Biochemist: What are we starting from, and how does it sit? The binder is an antibody Fv, and the target is an archaeal winged helix-turn-helix domain-containing protein.

Target sequence: MAFNPTEKKLLNNLYAVRGWVSTRQIADRARLSWETADKYLKGLSEDDFVLQQSEGKKSLWKFNFDKWSELRKKSKKI

Starting design: VH: EVQLQQSGAELVRPGASVKLSCTASGFIFTHGPMHWVKQRPEQGLEWIGRIAPSSGRTRYAPKFQDKATITADTSSNTAYLQLSSLTSEDTAVYYCTRNMWYPDGLKTYWGQGTTLTVSS VL: DIQMTQTTSSLSASLGDRVTISCRASQDVYGLLNWYQQKPDGTVKLLIYYTSRLASGVPSRFSGSGSGTDYSLTISNLEQEDIATYFCQQTFSFPFTFGGGTKVEIK

Computed backbone of the complex, before any changes:
């Protein structure tokens, strides 16, 4: 399972913040445009690498620690 | 309340096509994939495929690649499963499903199922 | 495709029994293994996800274990409402295949 540099950047930043964050917050932190962050976050959430909730009309995102704890048992690094 | 309401039973002839529907309520339809699952009377469950409603992106199991077409209409919160060139092997109950992540864990919602009978 | 095998197609047990249902994958599924319950009326419910995690709202008498290719579901104290067919599913690799099911009956 391989991730491109943009996906790794988003995953590492979500791991670091540990909580729910908006697309704008994580895009700013990852130094990405809102549109790029939104595209890749939606892709990551399709396979549950990232969780998505809604707050009104905006999306909130969180690192899926449950899934990653299983995958990391077989891999030393993301 | 989360609900997945599926269309009613279908009785169709071999060679025809059918389009089954699954209408969602109680959650934001575009915020996760919708899946379709087949169950034959003496068989287990078979995963057909999924759609991400926001992008229209689909994934299919290889055995259903030329049989099934999954679509979604975000204006009506409805996912569709179209089955073509029907044979007796397509006689089954078809379910739509949706995963929802809660603070206390995952929950998977299943529609009530649609019975398709293909009979000569 | 990853084949999921439940070699026991049906079993009989008494109320209060500890029941264990097995599931084997044709290759490693890295713990991404779910268990579902299908009642006789056809309704389906997720019980366990990622091998051992209890799905939202599921009673704790259900538990899961395993690794690699070998997984199991345990019902610690069989109740009347647990009469159902139980399916495993791997979600590691497309297509997300299911086991053939194990029907649990009261003897």
């Amino acid at each position: 399972m391989a991730f491109n540099p943009t996906e790794k950047k988003l995953l590492n930043n979500l791991y670091a913040v540990r909580g729910w964050v908006s697309t704008r917050q994580i895009a700013d932190r990852a130094r990405l445009s809102w549109e790029t962050a939104d595209k890749y976050l939606k892709g990551l959430s399709e396979d549950d690498f990232v969780l998505q909730q809604s707050e009104g009309k905006k999306s909130l995102w969180k690192f899926n620690f449950d899934k990653w704890s299983e995958l990391r048992k077989k891999s030393k690094k993301i | 309340e989360v609900q997945l309401q599926q269309s009613g039973a279908e009785l169709v002839r071999p060679g025809a096509s059918v389009k089954l529907s699954c209408t969602a309520s109680g959650f934001i339809f575009t915020h996760g994939p919708m899946h379709w699952v087949k169950q034959r009377p003496e068989q287990g469950l078979e995963w057909i495929g999924r759609i991400a409603p926001s992008s229209g992106r689909t994934r299919y199991a290889p055995k259903f690649q030329d049989k099934a077409t999954i679509t979604a209409d975000t204006s009506s919160n409805t996912a569709y499963l179209q089955l073509s060139s029907l044979t007796s092997e397509d006689t089954a109950v078809y379910y739509c499903t949706r995963n929802m992540w809660y603070p206390d864990g995952l929950k998977t919602y299943w529609g009530q199922g649609t019975t398709l009978t293909v009979s000569s | 495709d990853i084949q999921m095998t439940q070699t026991t197609s049906s079993l009989s047990a008494s109320l209060g029994d500890r029941v264990t249902i097995s599931c084997r994958a044709s290759q490693d599924v890295y713990g991404l293994l779910n268990w579902y319950q299908q009642k006789p009326d056809g309704t389906v419910k997720l019980l366990i996800y990622y091998t051992s995690r209890l799905a939202s709202g599921v009673p704790s008498r259900f538990s899961g274990s395993g690794s690699g290719t070998d997984y199991s579901l345990t019902i610690s104290n069989l109740e009347q409402e647990d009469i159902a067919t139980y399916f495993c599913q791997q979600t590691f690799s497309f297509p997300f295949t299911f086991g053939g099911g194990t029907k649990v009956e009261i003897k």

Structural biologist: All the structures and outcomes here are computed, with nothing measured. Numbering runs sequentially along each chain, and binder residues are marked VH or VL.

VH Arg57 and Arg50 form salt bridges with target Glu46 and Asp47, respectively. VH Trp101 lies against target Asp48 and Leu51, while VH Ile28 and His31 meet a target strand at Ser54 and Gln52. VL Leu32, Tyr50 and Arg53 cover a helical patch of target Asp66, Lys67 and Glu70, and VL Tyr30 reaches target Lys74.

Biochemist: What happens on changing VH arginine 57 to glycine?

Structural biologist: Predicted affinity decreases. This CDR-H2 arginine pairs with target Glu46, whereas glycine keeps no lasting contact. VL Phe94 comes to rest against target Asp47, but that apparently cannot replace a salt bridge. The arginine stays.

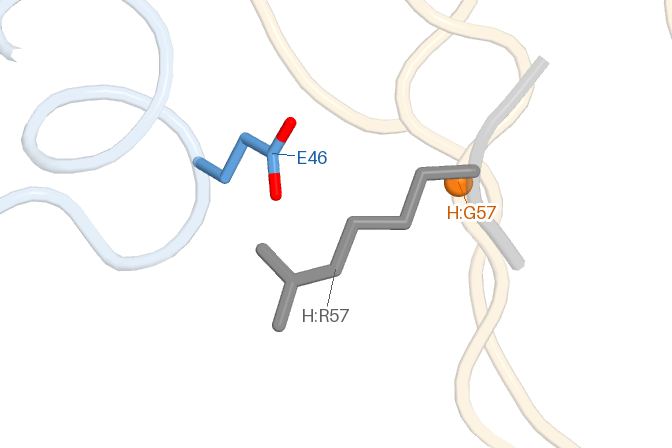
VH arginine 57 to glycine near target Glu46, with the old side chain gray, the new one orange and target residues blue. Dashes in these pictures mark polar contacts in a single prediction; a bond that most other predictions lack is treated as absent in the text.

Biochemist: And VH tryptophan 101 to methionine?

Structural biologist: That variant ranks far lower. The CDR-H3 tryptophan packs against target Asp48 and Leu51 and hydrogen bonds to Asp48. With methionine, the antibody cannot be placed reliably. A flexible thioether probably cannot stand in for the broad indole ring and its hydrogen bond donor.

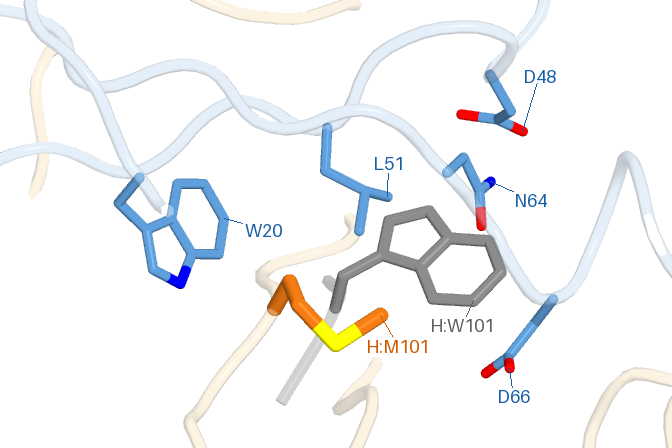
VH tryptophan 101 to methionine, with target Asp48, Leu51 and Asn64.

Biochemist: How does VL arginine 53 to histidine fare?

Structural biologist: It outperforms the starting design in silico and becomes the best design so far. In CDR-L2, arginine makes salt bridges to target Asp66 and Glu70 and a hydrogen bond to the Asp66 backbone; histidine simply rests against Asp66. Elsewhere, however, VL Asp28 gains a salt bridge to target Lys74, VL Leu32 meets target Leu71, and VL Tyr49 meets target Asp66. The compact ring may let the surrounding surface fit better.

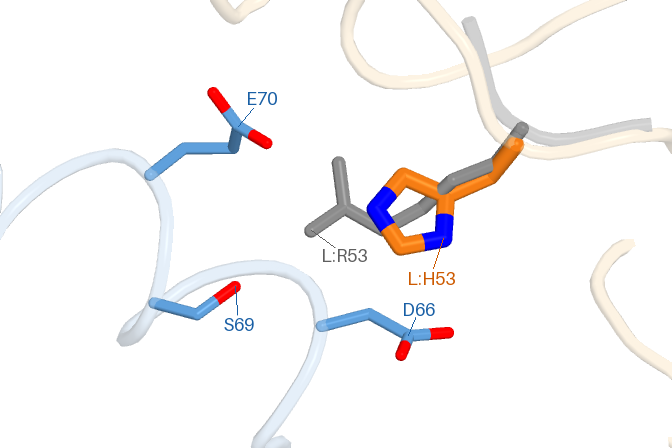
VL arginine 53 to histidine, with target Asp66, Ser69 and Glu70.

Biochemist: Suppose we combine VH isoleucine 28 to tyrosine, VH proline 33 to phenylalanine, VL histidine 53 to arginine and VL phenylalanine 92 to leucine?

Structural biologist: The modelled interface deteriorates sharply, so none is kept. VH Tyr28 spreads over target Ser54, Gly56 and Lys57, VH Phe33 adds contact with target Ser45, and VL Arg53 recovers its salt bridges. VL Leu92 loses a faint contact with target Met1. Meanwhile, VH Arg50 switches its salt bridge from target Asp47 to Glu46, VH Ala52 leaves that glutamate, and VH Trp101 loses its hydrogen bond to target Asp48. Added bulk may disturb this acidic patch, but no single change can be blamed.

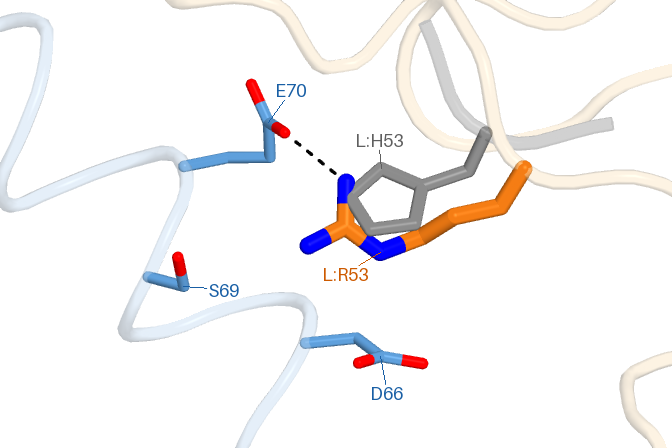
VL histidine 53 to arginine, with target Asp66, Ser69 and Glu70.

Biochemist: What about VL tyrosine 30 to lysine?

Structural biologist: It ranks about the same, and tyrosine stays. Either side chain lies along target Lys74, so this CDR-L1 contact seems not to require an aromatic ring.

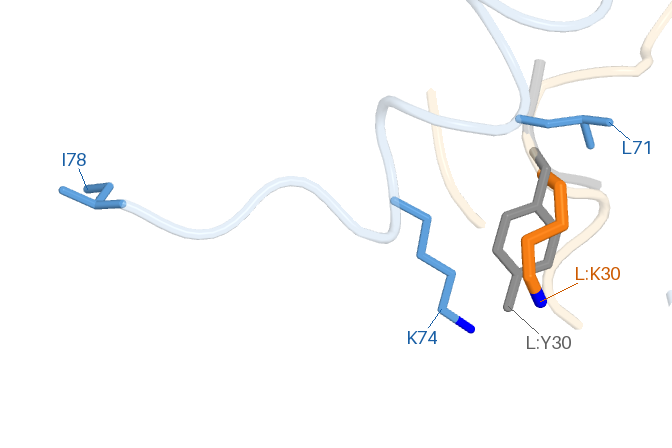
VL tyrosine 30 to lysine, with target Leu71, Lys74 and Ile78.

Biochemist: What comes of VH histidine 31 to asparagine together with VL tyrosine 30 to glutamate, VL leucine 32 to phenylalanine and VL phenylalanine 94 to lysine?

Structural biologist: The set is predicted to diminish binding greatly and is dropped. Beforehand, VH His31 touches target Gln52 and hydrogen bonds to target Ser54. VL Tyr30 meets target Lys74, VL Leu32 fits against target Lys67 and Leu71, and VL Phe94 grazes target Asp47. The variant has no dependable docked arrangement, so its contacts cannot tell us which change is responsible.

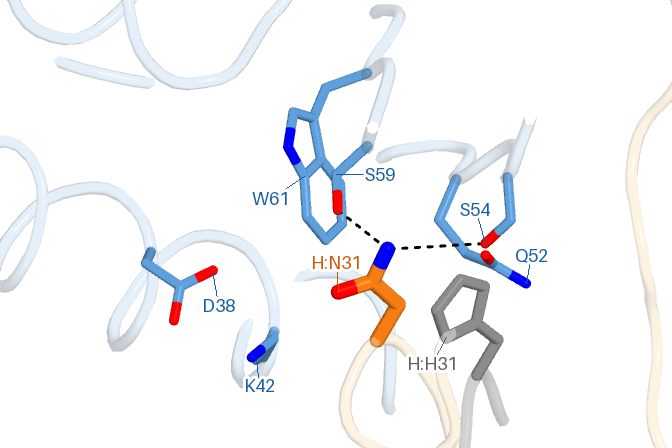
VH histidine 31 to asparagine, with target residues including Gln52 and Ser54.

Biochemist: And VL phenylalanine 92 to tyrosine?

Structural biologist: Predicted affinity is essentially unchanged. This CDR-L3 phenylalanine only brushes target Met1, and tyrosine finds no consistent partner for its hydroxyl. Phenylalanine remains.

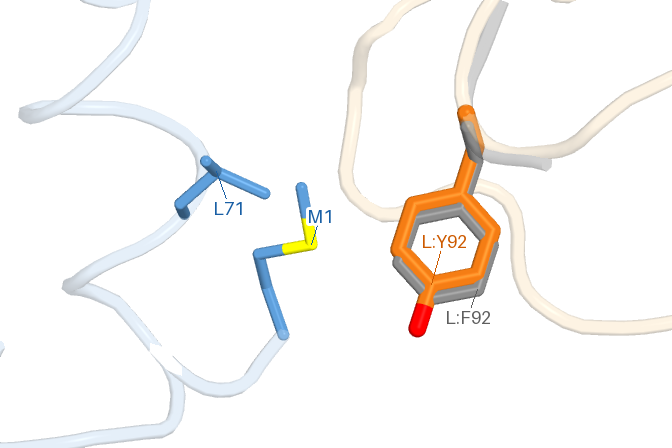
VL phenylalanine 92 to tyrosine, with target Met1 and Leu71.

Biochemist: What does VH histidine 31 to aspartate do?

Structural biologist: The modelled interface improves, giving a new best design so far. Histidine touches target Gln52 and hydrogen bonds to target Ser54. Aspartate lies against target Gln53 and Ser54, bonding to both the side chain and the backbone of that serine. VH Ile28 also settles onto the serine, and VH Arg50 onto target Glu46. A short carboxylate can accept hydrogen bonds from both a hydroxyl and a backbone amide, which probably suits this strand.

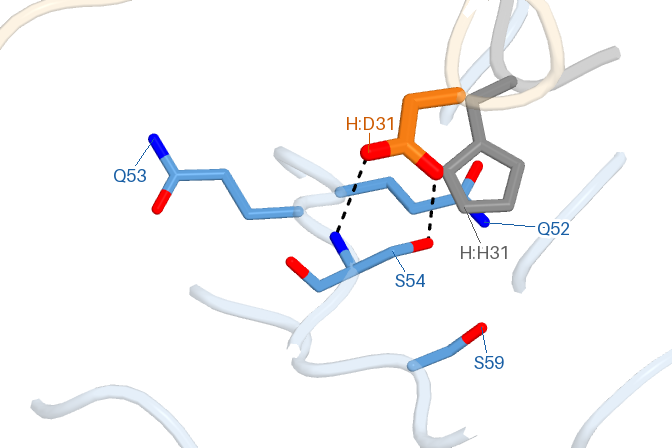
VH histidine 31 to aspartate, with target Gln52, Gln53 and Ser54.

Biochemist: How about VH serine 55 to lysine?

Structural biologist: It underperforms in silico and is set aside. The CDR-H2 serine just skims target Glu46, whereas lysine reaches target Lys39. VH Ile28 gains contact with target Lys57, Lys58 and Ser59, but VH Asp31 loses its hydrogen bonds to target Ser54. The extra packing seems a poor trade for them.

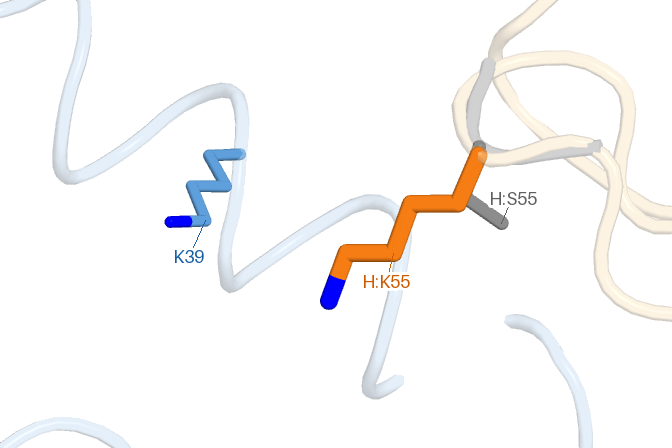
VH serine 55 to lysine near target Lys39, with the old binder laid onto the new pose.

Biochemist: And VH proline 33 to leucine?

Structural biologist: This ranks lower, so proline stays. Both residues touch target Glu46, but with leucine, VH Asp31 gives up its packing on target Gln53 and Ser54 and its bond to the Ser54 backbone. New hydrogen bonds, from VH Asp31 to target Gln52 and VL Tyr50 to target Asn64, do not appear to compensate. Proline's rigid ring may hold CDR-H1 in register with the strand.

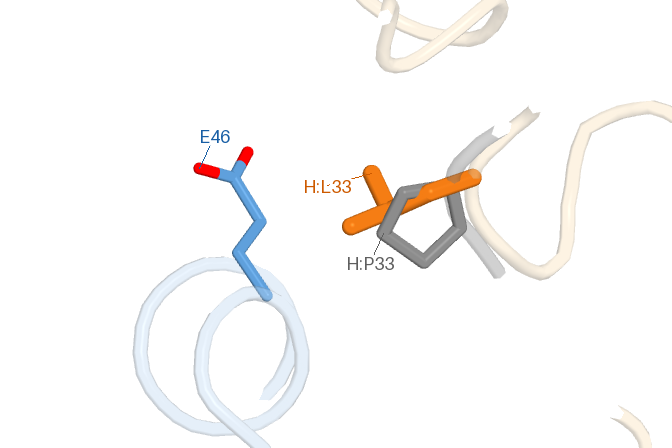
VH proline 33 to leucine, with target Glu46.

Biochemist: What if VH proline 33 to alanine and VH arginine 50 to methionine come with VL tyrosine 49 to leucine and VL tyrosine 50 to leucine?

Structural biologist: Predicted affinity decreases steeply, and none carries forward. The original VH residues contact target Glu46, with the arginine also pairing with target Asp47, while the VL tyrosines together cover target Asp66, Lys67 and Glu70. No trustworthy pose emerges afterwards. Removing a positive charge and aromatic hydroxyl-bearing side chains plausibly weakens both patches, though the individual effects cannot be separated.

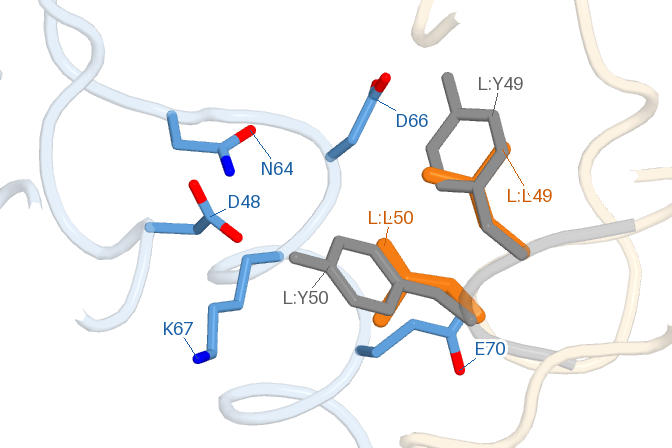
VL tyrosines 49 and 50 to leucine near target Asp66, Lys67 and Glu70, with the variant laid onto the earlier design's pose.

Biochemist: What about VL tyrosine 49 to glutamine alone?

Structural biologist: It underperforms by a wide margin in silico, so tyrosine is retained. Although a framework residue, the tyrosine packs against target Asp66 and hydrogen bonds to it. Glutamine holds no stable contact, and the losses spread, including the bond from VH Trp101 to target Asp48 and the packing of VH Asp31 on target Ser54. The ring's reach and rigidity may help position the whole Fv.

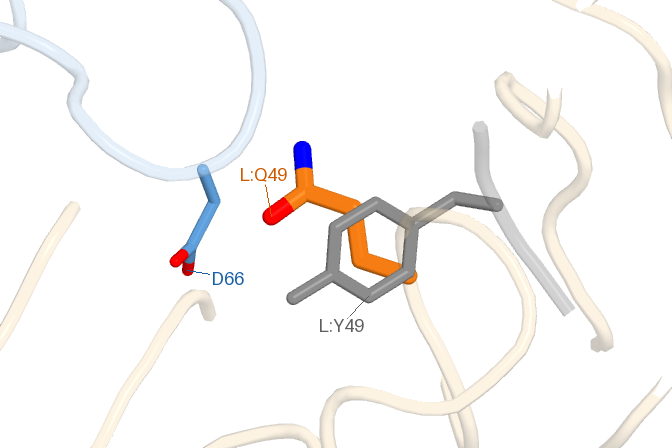
VL tyrosine 49 to glutamine, with target Asp66.

Biochemist: And VH serine 55 to aspartate?

Structural biologist: The modelled interface deteriorates markedly. Where serine only skims target Glu46, aspartate puts a negative charge close to it, probably causing repulsion. VH Arg50 gains a salt bridge to that glutamate, but VH Asp31 loses much of its hold on target Gln53 and Ser54. Since lysine also ranks lower, small, neutral serine seems the better fit, and it stays.

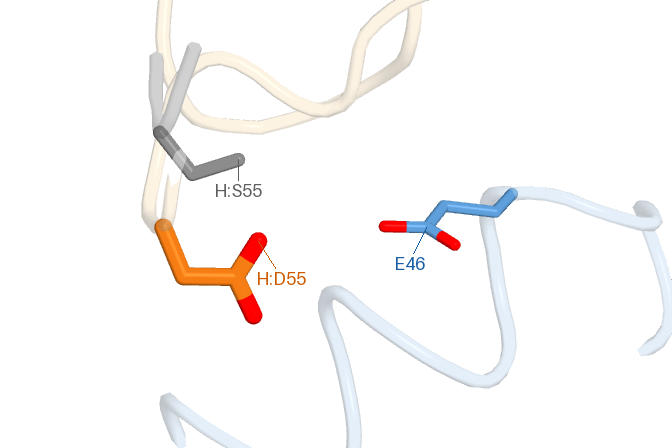
VH serine 55 to aspartate, with target Glu46.

Biochemist: What happens with VH isoleucine 28 to threonine, VL tyrosine 30 to lysine, VL phenylalanine 94 to histidine and VL phenylalanine 96 to tyrosine?

Structural biologist: Together they are predicted to boost binding, and all enter the best design so far. In CDR-L3, VL His94 and Tyr96 both hydrogen bond to target Asp47, where the phenylalanines offer little or no contact. VH Thr28 keeps the contact with target Ser54, while VL Lys30 leaves target Lys74 and only brushes target Glu70 and Leu71.

VH Arg50 adds a salt bridge to target Glu46 as VH Pro33 loses touch with it, and VH Asn99 replaces VH Trp101 in hydrogen bonding to target Asp48. Supplying donors to the target's Asp47 carboxylate is an attractive explanation, but no variant isolates it.

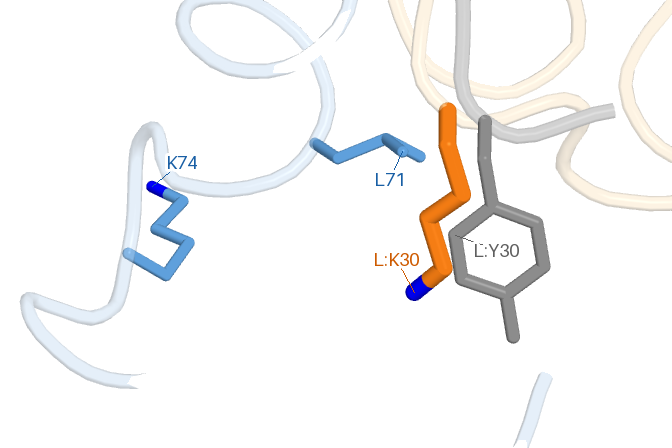
VL tyrosine 30 to lysine, with target Leu71 and Lys74.

Biochemist: How does VH arginine 57 to serine compare?

Structural biologist: It ranks far lower and is not kept. Serine hydrogen bonds to target Glu46, but arginine's salt bridge and packing are gone. VH Arg50 also stops packing there, and VH Asn99 loses its bond to target Asp48. Along with the glycine variant, this suggests the position needs a long, positively charged side chain.

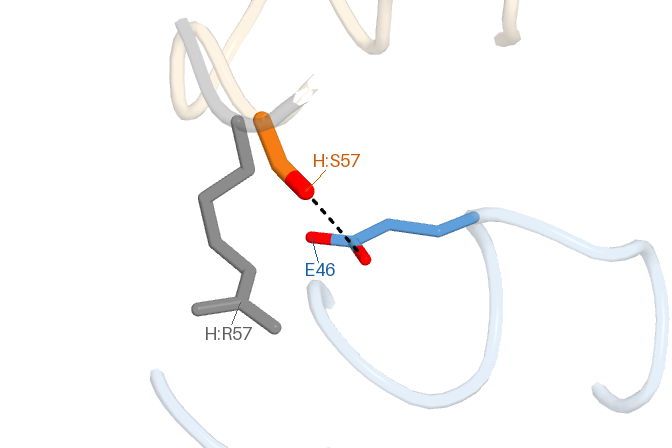
VH arginine 57 to serine, with target Glu46.

Biochemist: And VL histidine 53 to lysine?

Structural biologist: The two perform about equally in silico, so histidine stays. It now rests against target Asp66 and Glu70; lysine keeps the former contact and makes a salt bridge with the latter. As with arginine, charge pairing here brings no evident advantage.

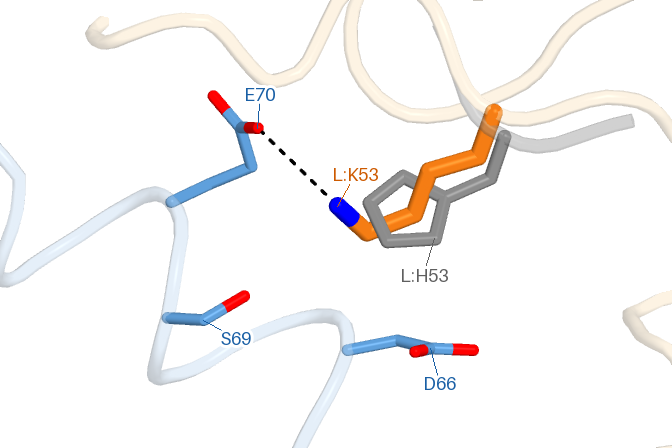
VL histidine 53 to lysine, with target Asp66, Ser69 and Glu70.

Biochemist: What does VH threonine 30 to leucine do?

Structural biologist: Predicted binding holds roughly level, and threonine remains. Either residue only grazes target Gln52. VH Ser54 gains contacts with target Lys42 and Gln52, and VH Ser55 a hydrogen bond to target Glu46, so the contacts alone do not explain the flat result.

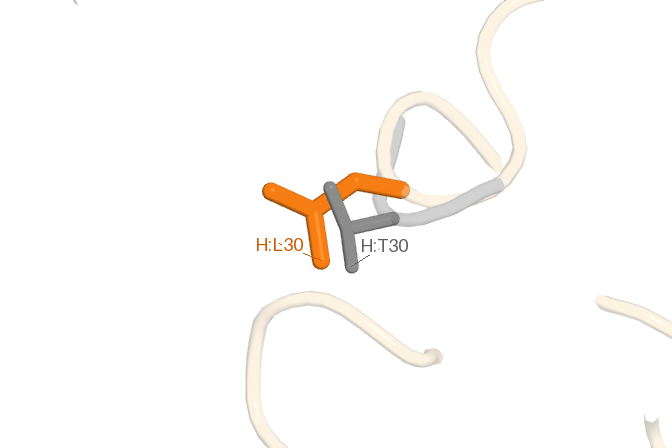
VH threonine 30 to leucine, with no target residue close enough to be drawn.

Biochemist: And VL threonine 91 to glutamate?

Structural biologist: The ranking hardly moves, and the change is not adopted. Both residues make only glancing contact with target Lys67. Glutamate offers the complementary charge, but no salt bridge appears.

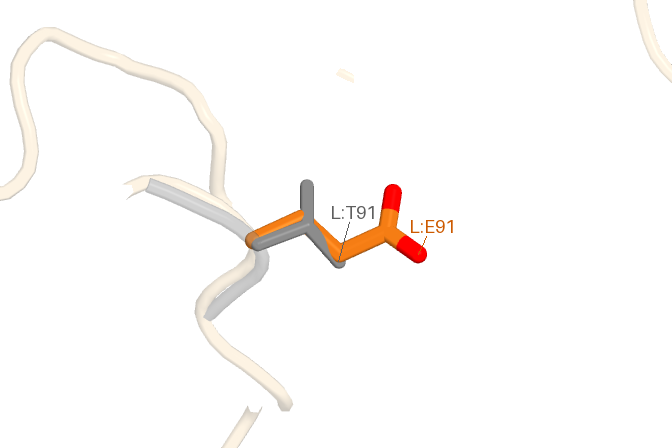
VL threonine 91 to glutamate, with no target residue near enough to be shown.

Biochemist: Which design is best overall?

Structural biologist: It is the one carrying VH Thr28 and Asp31 with VL Lys30, His53, His94 and Tyr96. It ranks far higher than the start, and its interface is predicted with confidence.

Final design: VH: EVQLQQSGAELVRPGASVKLSCTASGFTFTDGPMHWVKQRPEQGLEWIGRIAPSSGRTRYAPKFQDKATITADTSSNTAYLQLSSLTSEDTAVYYCTRNMWYPDGLKTYWGQGTTLTVSS VL: DIQMTQTTSSLSASLGDRVTISCRASQDVKGLLNWYQQKPDGTVKLLIYYTSHLASGVPSRFSGSGSGTDYSLTISNLEQEDIATYFCQQTFSHPYTFGGGTKVEIK

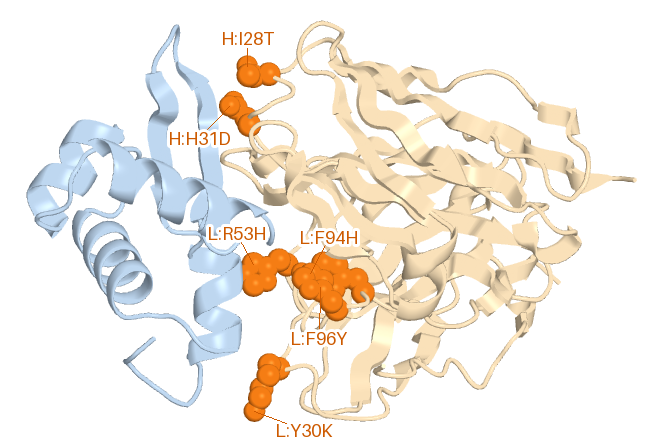
The whole final complex, with the target pale blue, the binder pale orange and side chains that differ from the start as orange spheres.

Biochemist: So what does this target want from a binder?

Structural biologist: The predictions favor positive charges and hydrogen bond donors around target Glu46, Asp47 and Asp48. VH Arg50 and Arg57 supply the charges, and VH Asn99, VL His94 and VL Tyr96 add donors, though the last two are supported only as part of a group. Beside them, VH Trp101 provides a broad ring against target Asp48, Leu51 and Asn64.

At target Ser54, they favor a short acceptor, VH Asp31, with proline retained at VH 33. Along the target helix from Asp66 to Leu71, they favor packing by VL Leu32, Tyr49, Tyr50 and His53, with VL Tyr49 also donating a hydrogen bond. Lysine does about as well at VL 53, and VH 30 and VL 30, 91 and 92 tolerate the single changes tried.

They argue against shortening VH Arg57, giving up the rings of VH Trp101 or VL Tyr49, placing either charge at VH 55, or using arginine at VL 53. A new contact is best judged by what happens to the rest of the modelled interface, especially at the acidic patch and the strand.